# Tuning a minibinder against thiamine diphosphokinase

The target, thiamine diphosphokinase from Pseudomonadota (possibly a single domain of it): MSHEDIVISDRPVLMLGGAVTEAALRVVGGLLAEPDLAGAPVVAVDGGARLAISAGLTPQAVIGDFDSLGPDEAAQFDPATLHRITEQETTDFDKALRSVRAPVVLGAGFHGARIDHHLAALSVLARFPDRHCILVGTEDVTCLCPPELAIDLSPGDWLSLFPLAEVQGTSSGLEWPIDGLRFRPDHRIGTSNRVTEGRVRLQMTAPGMLLILPRRALRPLLAALSRSGARWPARAG

The starting minibinder, 80 residues long: MRIRNFKGHTLKQYVIENSYGEKVAVNFALDKDGKPVKLPVVKLKESELNDESLDKIFDKYVEIFKEFYKKKYGKELEEA

The two are predicted to dock like this:
Amino acid sequence: MSHEDIVISDRPVLMLGGAVTEAALRVVGGLLAEPDLAGAPVVAVDGGARLAISAGLTPQAVIGDFDSLGPDEAAQFDPATLHRITEQETTDFDKALRSVRAPVVLGAGFHGARIDHHLAALSVLARFPDRHCILVGTEDVTCLCPPELAIDLSPGDWLSLFPLAEVQGTSSGLEWPIDGLRFRPDHRIGTSNRVTEGRVRLQMTAPGMLLILPRRALRPLLAALSRSGARWPARAG
Amino acid sequence: MRIRNFKGHTLKQYVIENSYGEKVAVNFALDKDGKPVKLPVVKLKESELNDESLDKIFDKYVEIFKEFYKKKYGKELEEA
Repeated sequence: MSHEDIVISDRPVLMLGGAVTEAALRVVGGLLAEPDLAGAPVVAVDGGARLAISAGLTPQAVIGDFDSLGPDEAAQFDPATLHRITEQETTDFDKALRSVRAPVVLGAGFHGARIDHHLAALSVLARFPDRHCILVGTEDVTCLCPPELAIDLSPGDWLSLFPLAEVQGTSSGLEWPIDGLRFRPDHRIGTSNRVTEGRVRLQMTAPGMLLILPRRALRPLLAALSRSGARWPARAG
Repeated sequence: MRIRNFKGHTLKQYVIENSYGEKVAVNFALDKDGKPVKLPVVKLKESELNDESLDKIFDKYVEIFKEFYKKKYGKELEEA
């Protein structure tokens, strides 16, 4: 089994998905308004090339099987930036995320599409637990919770924990502590928890817990991921 | 937010605030179905954001879109 990195960056990478909507443009605009993200490398995931065009961005790479990207659209890009990967059993987001090495990937254009595409994007986060990838929407940010996280939030902020597998953990700084609870996607979930005093600490026993926060928490989340250093090992296969 | 309506298209300007409190204007076009039109978006840095500059930026975007439309469809964009 072999694959190669298509993009290697020491800076955050902006990854654009195929949910090409007005909301996605607003998300991209907001990300690019961050001075630290101005000039960030851009990777488009198949139909996300349309989002790049609509946002006035030139992607460093366009990755996918190109089923949704028409010939006229493909012609707008330097052929050297087009990276076709034809595996049937993986999504284009899966292909793109495993082909990018960066301290963090910020995904836009993964919200507001068909629910099955959205669920697939969330599943990909769990398939690459060793990567920091934040999916950004207009209202929220989502990542796979690392083994440990300490994050500075505001009292009263909502915080949701949604399991994709059986997961346990501990917490401090939440109105409803998670210690001793067993989370499962078909049983106990942790939506709409509340930050009490601001500082939140989380520990998880296994990869598979989605951390979902208000959009305004993007900067605290980036800082917390950078500061933590704790990462899950890569999954085998 | 600024809006300009044409027959078959809506042009918008959103002002978005970054985590440093700096504002950026994002201009874009939507087709009759509310889908983003495939063309470059014109953005400005926060230091240029006041009502007069935002109006001028949006007017400039409208003119850019009119030229794009004329080139693509061979006819003038009609007012709504």

The site centred on a target helix bearing E22, L25, R26, G29, G30, L32 and A33. Around it lay loop residues V20, T21, E34, P35 and D36, and helical residues S54, A55 and R219. The binder faced this surface with its second, third and fourth strands and the loops between them.

All structures and effects on binding here were computed, not measured. Each variant was made from the current lead, the best design so far, and compared with it.

## 1. K to A at position 12, K to R at position 38

Binder K12, on strand 2, formed a salt bridge with target E22, while K38, on strand 4, rested against target I53. With both mutations, association was predicted to deteriorate sharply. No reliable binding pose emerged. Losing the salt bridge was a plausible cause, though neither mutation was tested alone.

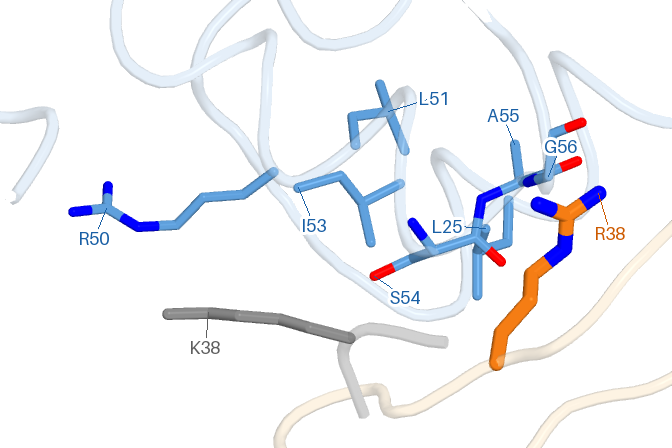
K to R at position 38, overlaid on the earlier pose near target I53, S54 and A55, with the old side chain gray, the new one orange and target residues blue. These views use one predicted model apiece and draw its polar contacts as dashes; the text counts only contacts that most of the models share.

## 2. Y to K at position 14, E to L at position 22

Binder Y14, on strand 2, hydrogen-bonded to target E22 and lay against R26. The binder's own E22, on strand 3, had no lasting contact. The mutated binder appeared, as modelled, to bind far less tightly and could not be placed with confidence. A lysine beside target R26 may have been repelled, but either mutation could have been responsible.

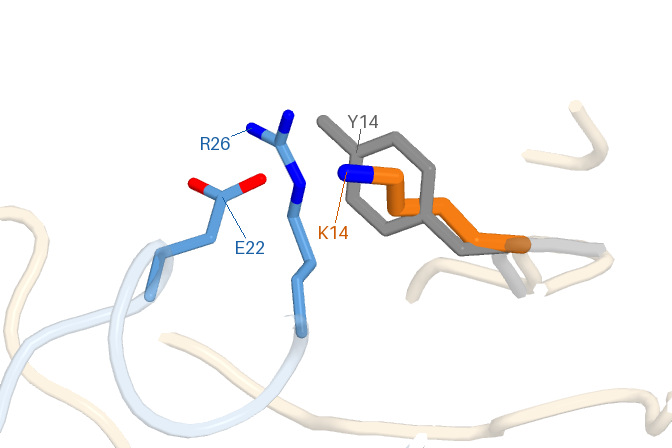
Y to K at position 14, overlaid on the earlier pose, with target E22 and R26.

## 3. L to R at position 30

Binder L30, on strand 3, leaned on target E22. The variant's affinity was estimated to be far lower than the current lead's, and its placement was uncertain. Although arginine can pair with glutamate, leucine's compact nonpolar shape apparently mattered more here than an opposite charge.

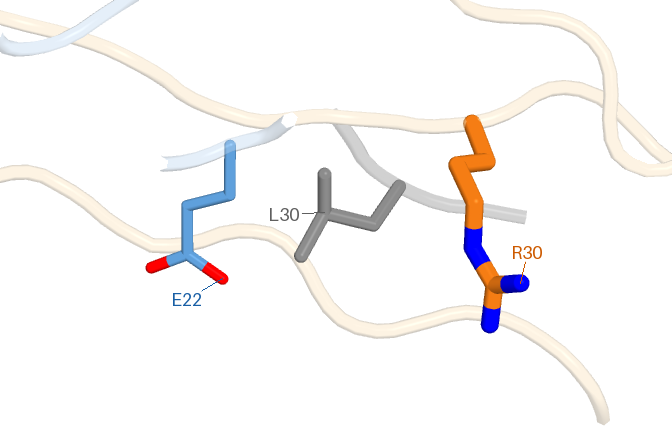
L to R at position 30, overlaid on the earlier pose, with target E22.

## 4. F to Y at position 28

Binder F28, on strand 3, covered target E22 and L25. For this variant, predicted binding persisted roughly unchanged, and the mutation was not kept. Tyrosine preserved those contacts, touched target R26 and hydrogen-bonded to target E22. The ring probably did most of the work, since a hydrogen bond that competes with water often adds little.

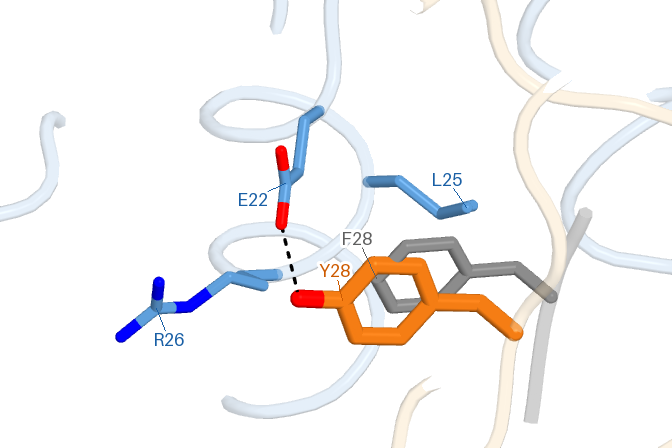
F to Y at position 28, with target E22, L25 and R26.

## 5. F to P at position 28

This mutation replaced the same ring over target E22 and L25. With proline, the complex was predicted to be much less stable, and no dependable pose was found. Proline lacks both the aromatic surface and a backbone NH, so it may have disrupted the sheet as well as the contact.

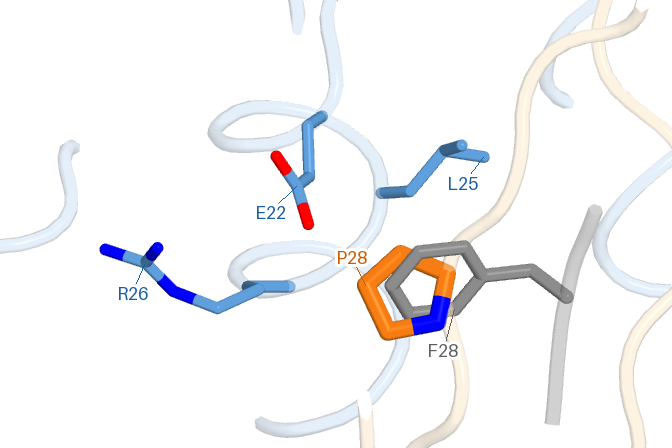
F to P at position 28, with target E22, L25 and R26.

## 6. S to Q at position 19, V to I at position 41

Binder S19, in a loop, hydrogen-bonded to target E34 through backbone and side chain, and touched R219. Binder V41, on strand 4, met target A55. The variant was expected to bind less avidly than the current lead. Its pose was unresolved. Glutamine may have been too long to reproduce serine's bonding, though the bulkier isoleucine could also have contributed.

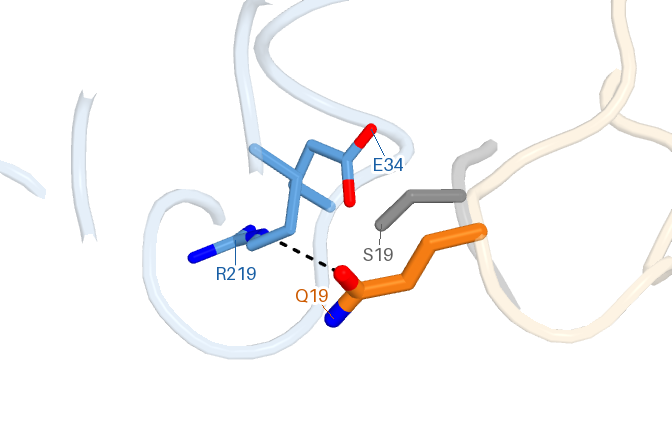
S to Q at position 19, with target E34 and R219.

## 7. Y to E at position 14, L to F at position 30

Binder Y14 and L30 both contacted target E22, and Y14 also reached R26. With these mutations, modelled association deteriorated greatly, leaving no trustworthy pose. Repulsion between the new glutamate and target E22, or a poor fit of phenylalanine in leucine's place, could have explained it.

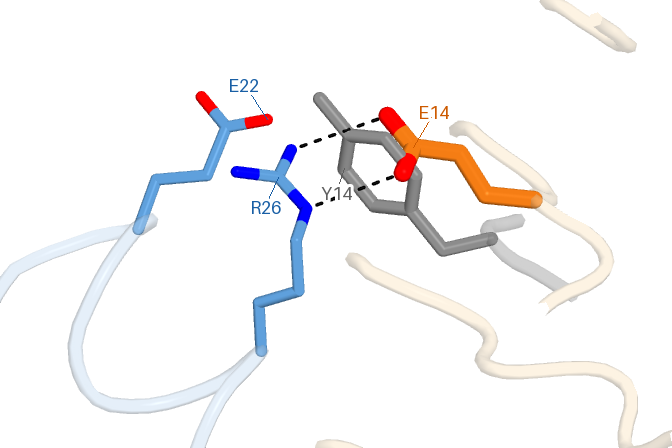
Y to E at position 14, with target E22 and R26.

## 8. L to A at position 30

Here the binder leucine against target E22 was shortened to alanine. The binder was predicted to bind far less tightly, and its position on the target was unclear. Since both a small residue and a long charged one fared badly on their own, this spot seemed to need leucine's nonpolar bulk.

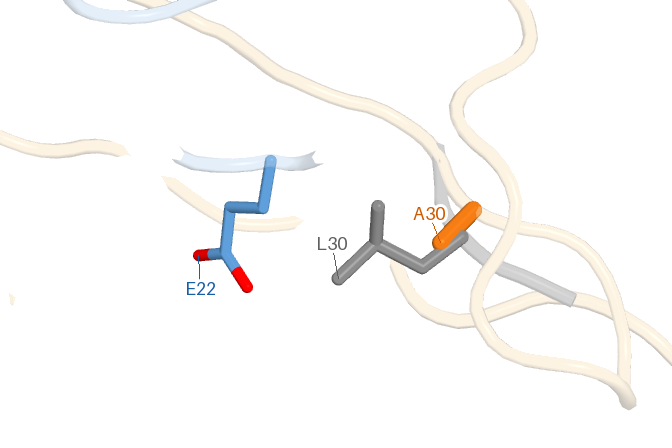
L to A at position 30, with target E22.

## 9. V to L at position 26

Binder V26, on strand 3, sat over target G29. The variant's affinity was estimated to be far higher than the current lead's, and it became the new lead. Leucine contacted the same G29, so no new partner explained the gain. Glycine leaves a hollow on a helix surface, which the longer side chain may have filled better.

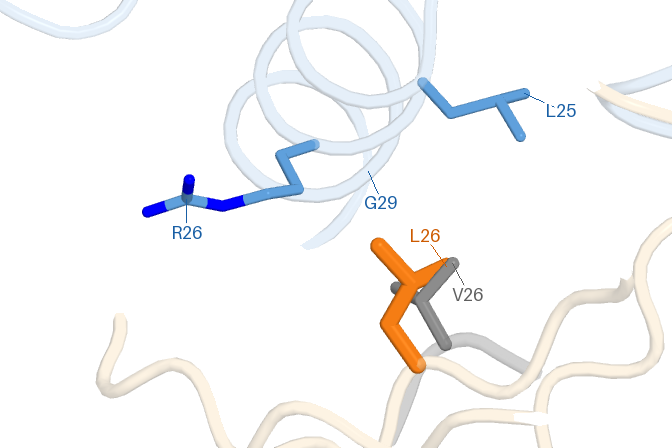
V to L at position 26, with target L25, R26 and G29.

## 10. K to L at position 12, L to N at position 30

Binder K12 and L30 both pressed against target E22, with K12 supplying the salt bridge. For this variant, computed binding deteriorated severely, and no convincing pose remained. Losing the charge, the nonpolar contact or both probably loosened the hold around that glutamate.

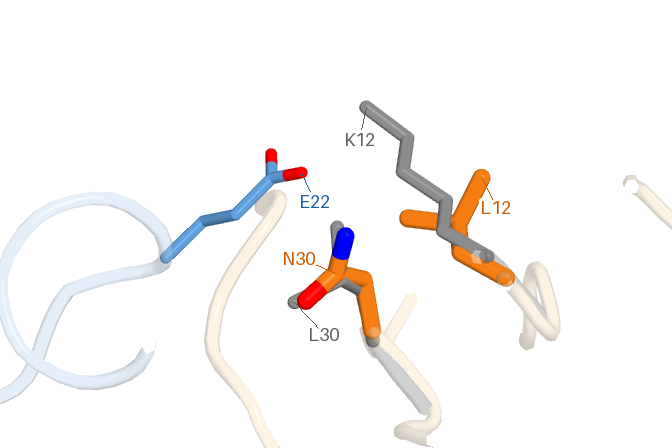
K to L at position 12 and L to N at position 30, with target E22.

## 11. P to R at position 40, E to D at position 79

Binder P40, on strand 4, only grazed target I53, S54 and G56, and binder E79, in a loop, had no persistent contact. With both mutations, the complex was predicted to be much more stable. This variant, which also carried L26, became the current lead.

Neither new residue held the target steadily. Elsewhere, binder I16 lost contact with target G30, while binder Y20 settled against target D36 and regained the hydrogen bonds to D36 and R219 seen in the starting design. Removing a strand proline may have let the sheet seat better, but the two mutations were not separated.

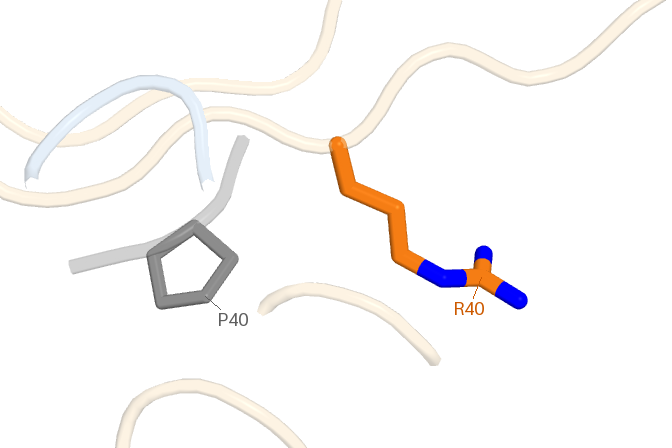
P to R at position 40, with the old binder overlaid on the new pose and no target residue near enough to draw.

## 12. L to T at position 26, G to Y at position 34

Binder L26 now lay against target R26 and G29, and binder G34, in a loop, brushed target E22. The mutated binder appeared in the prediction to bind far less tightly. Threonine kept G29 but lost R26, and tyrosine still only skimmed E22. Binder K38 gained a backbone hydrogen bond to target S54. Threonine, short and branched like valine, may have underfilled the hollow, or the loop may have needed glycine's flexibility.

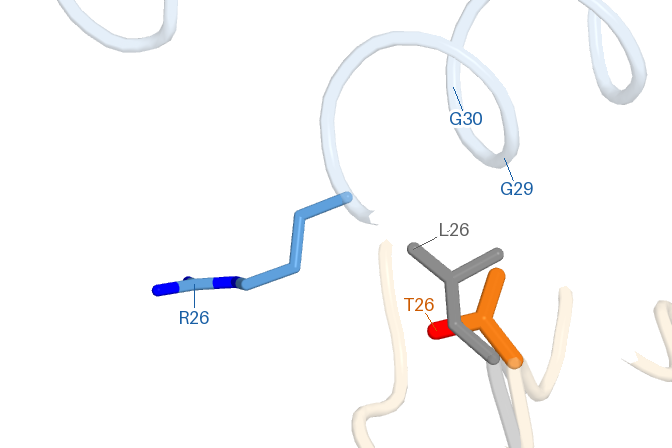
L to T at position 26, with target R26, G29 and G30.

## 13. L to M at position 39

Binder L39, on strand 4, nestled against target L25 and A55, and its backbone hydrogen-bonded to that of S54. The variant was expected to bind about as avidly as the current lead, which was retained. Methionine kept these contacts and reached target G29, but binder S19 lost target R219 and binder Y20 lost target D36. The gain and losses may have cancelled.

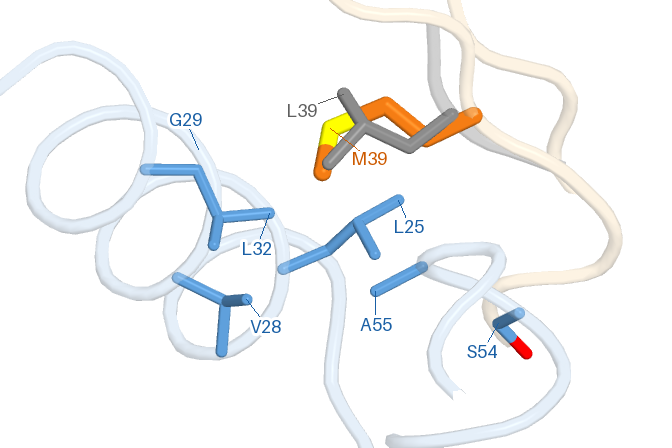
L to M at position 39, with target L25, G29, S54 and A55.

## 14. E to M at position 22

Binder E22 made only glancing contact with target P35. With methionine, association was predicted to deteriorate. The new side chain found no steady partner. Binder Y14 and K38 gained hydrogen bonds to target E22 and S54 respectively, while binder V41 lost its contact with target L32. These mixed shifts did not clearly explain the decline.

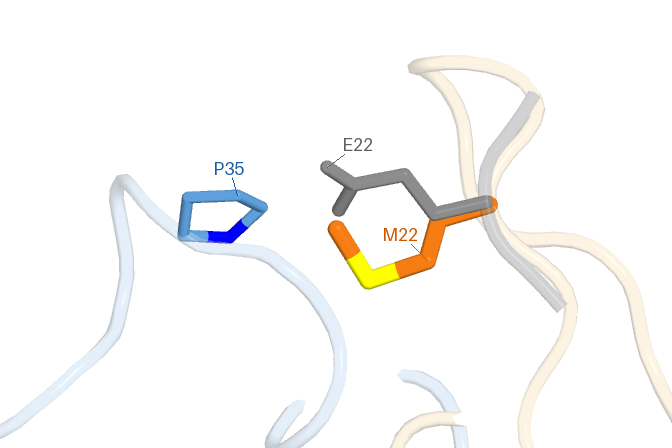
E to M at binder position 22, with target P35.

## 15. E to M at position 22, L to Y at position 39

The same mutation near target P35 was paired with replacement of binder L39, which contacted target L25, S54 and A55. This binder was computed to bind far less tightly and had no well-defined pose. Because methionine alone had cost less, tyrosine probably added harm, perhaps by crowding a space that accepted leucine or methionine.

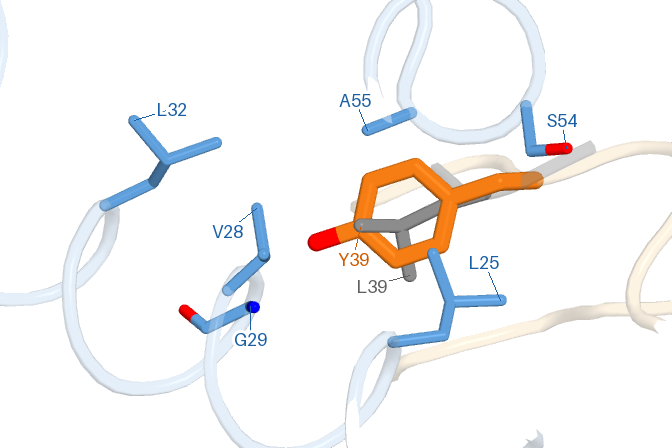
L to Y at position 39, with target L25, G29, S54 and A55.

## 16. N to F at position 18, Y to W at position 20

Binder N18, on strand 2, hydrogen-bonded to the backbone of target A33. Binder Y20, in the adjoining loop, lay against target P35, D36 and R219, hydrogen-bonding to D36 and R219. The variant's affinity was estimated to be lower than the current lead's.

F18 touched target A33 and E34, W20 touched only R219, and binder K43 reached A33. Binder S19 lost its hold on target E34 and R219. Added aromatic bulk apparently could not replace the polar network, though neither mutation could be singled out.

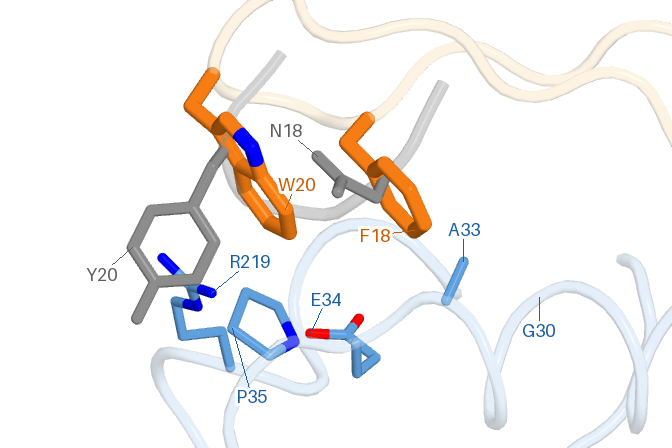
N to F at position 18 and Y to W at position 20, with the old binder overlaid on the new pose beside target A33, E34, P35 and R219.

## 17. Y to I at position 14, F to N at position 28

In the current lead, binder Y14 only brushed target R26, while F28 spanned target E22, L25 and R26. For this variant, predicted binding deteriorated steeply. I14 rested on R26, but N28 retained only L25. Binder K12 also lost its packing against target E22, and binder Y20 lost target D36. Removing the ring at position 28 was a likely cause, consistent with the tyrosine and proline results, although isoleucine may have shared the blame.

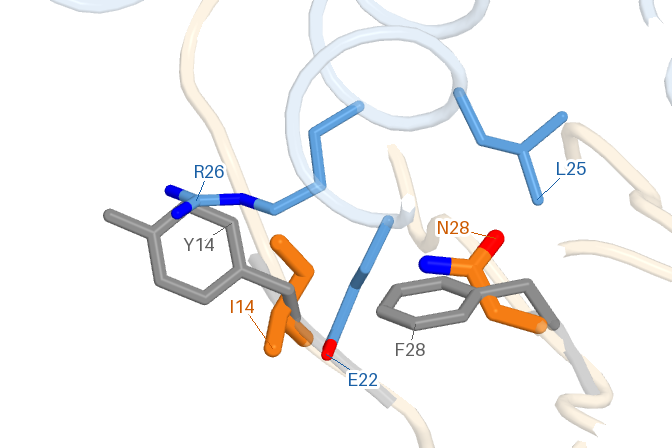
Y to I at position 14 and F to N at position 28, with target E22, L25 and R26.

## What this target wanted from a binder

The best design overall was variant 11: MRIRNFKGHTLKQYVIENSYGEKVALNFALDKDGKPVKLRVVKLKESELNDESLDKIFDKYVEIFKEFYKKKYGKELEDA

It carried V to L at position 26, P to R at position 40 and E to D at position 79. It was predicted to bind far better than the starting design, with a confidently modelled interface.

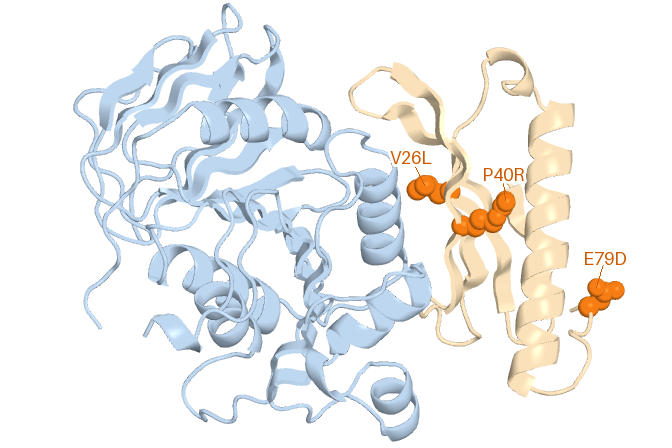
The whole final complex, with the target pale blue, the binder pale orange and the side chains that differ from the start as orange spheres.

The predictions favored a nonpolar binder face along the target helix. That meant leucine at position 26 over target G29, phenylalanine or tyrosine at 28, leucine at 30, and leucine or methionine at 39 against target L25 and A55. Binder V24, P36 and V41 completed this face, though none was varied alone.

At the edges they favored keeping the polar partners: binder K12 with target E22, and binder N18, S19 and Y20 with target A33, E34, D36 and R219. That evidence came from paired mutations, as did the preference for binder R40 with D79.

The predictions argued against proline at binder position 28, alanine or arginine at 30, and methionine at 22. With less certainty, they also discouraged small polar residues at 26 and 28, tyrosine at 39, and bulkier replacements at positions 18 to 20.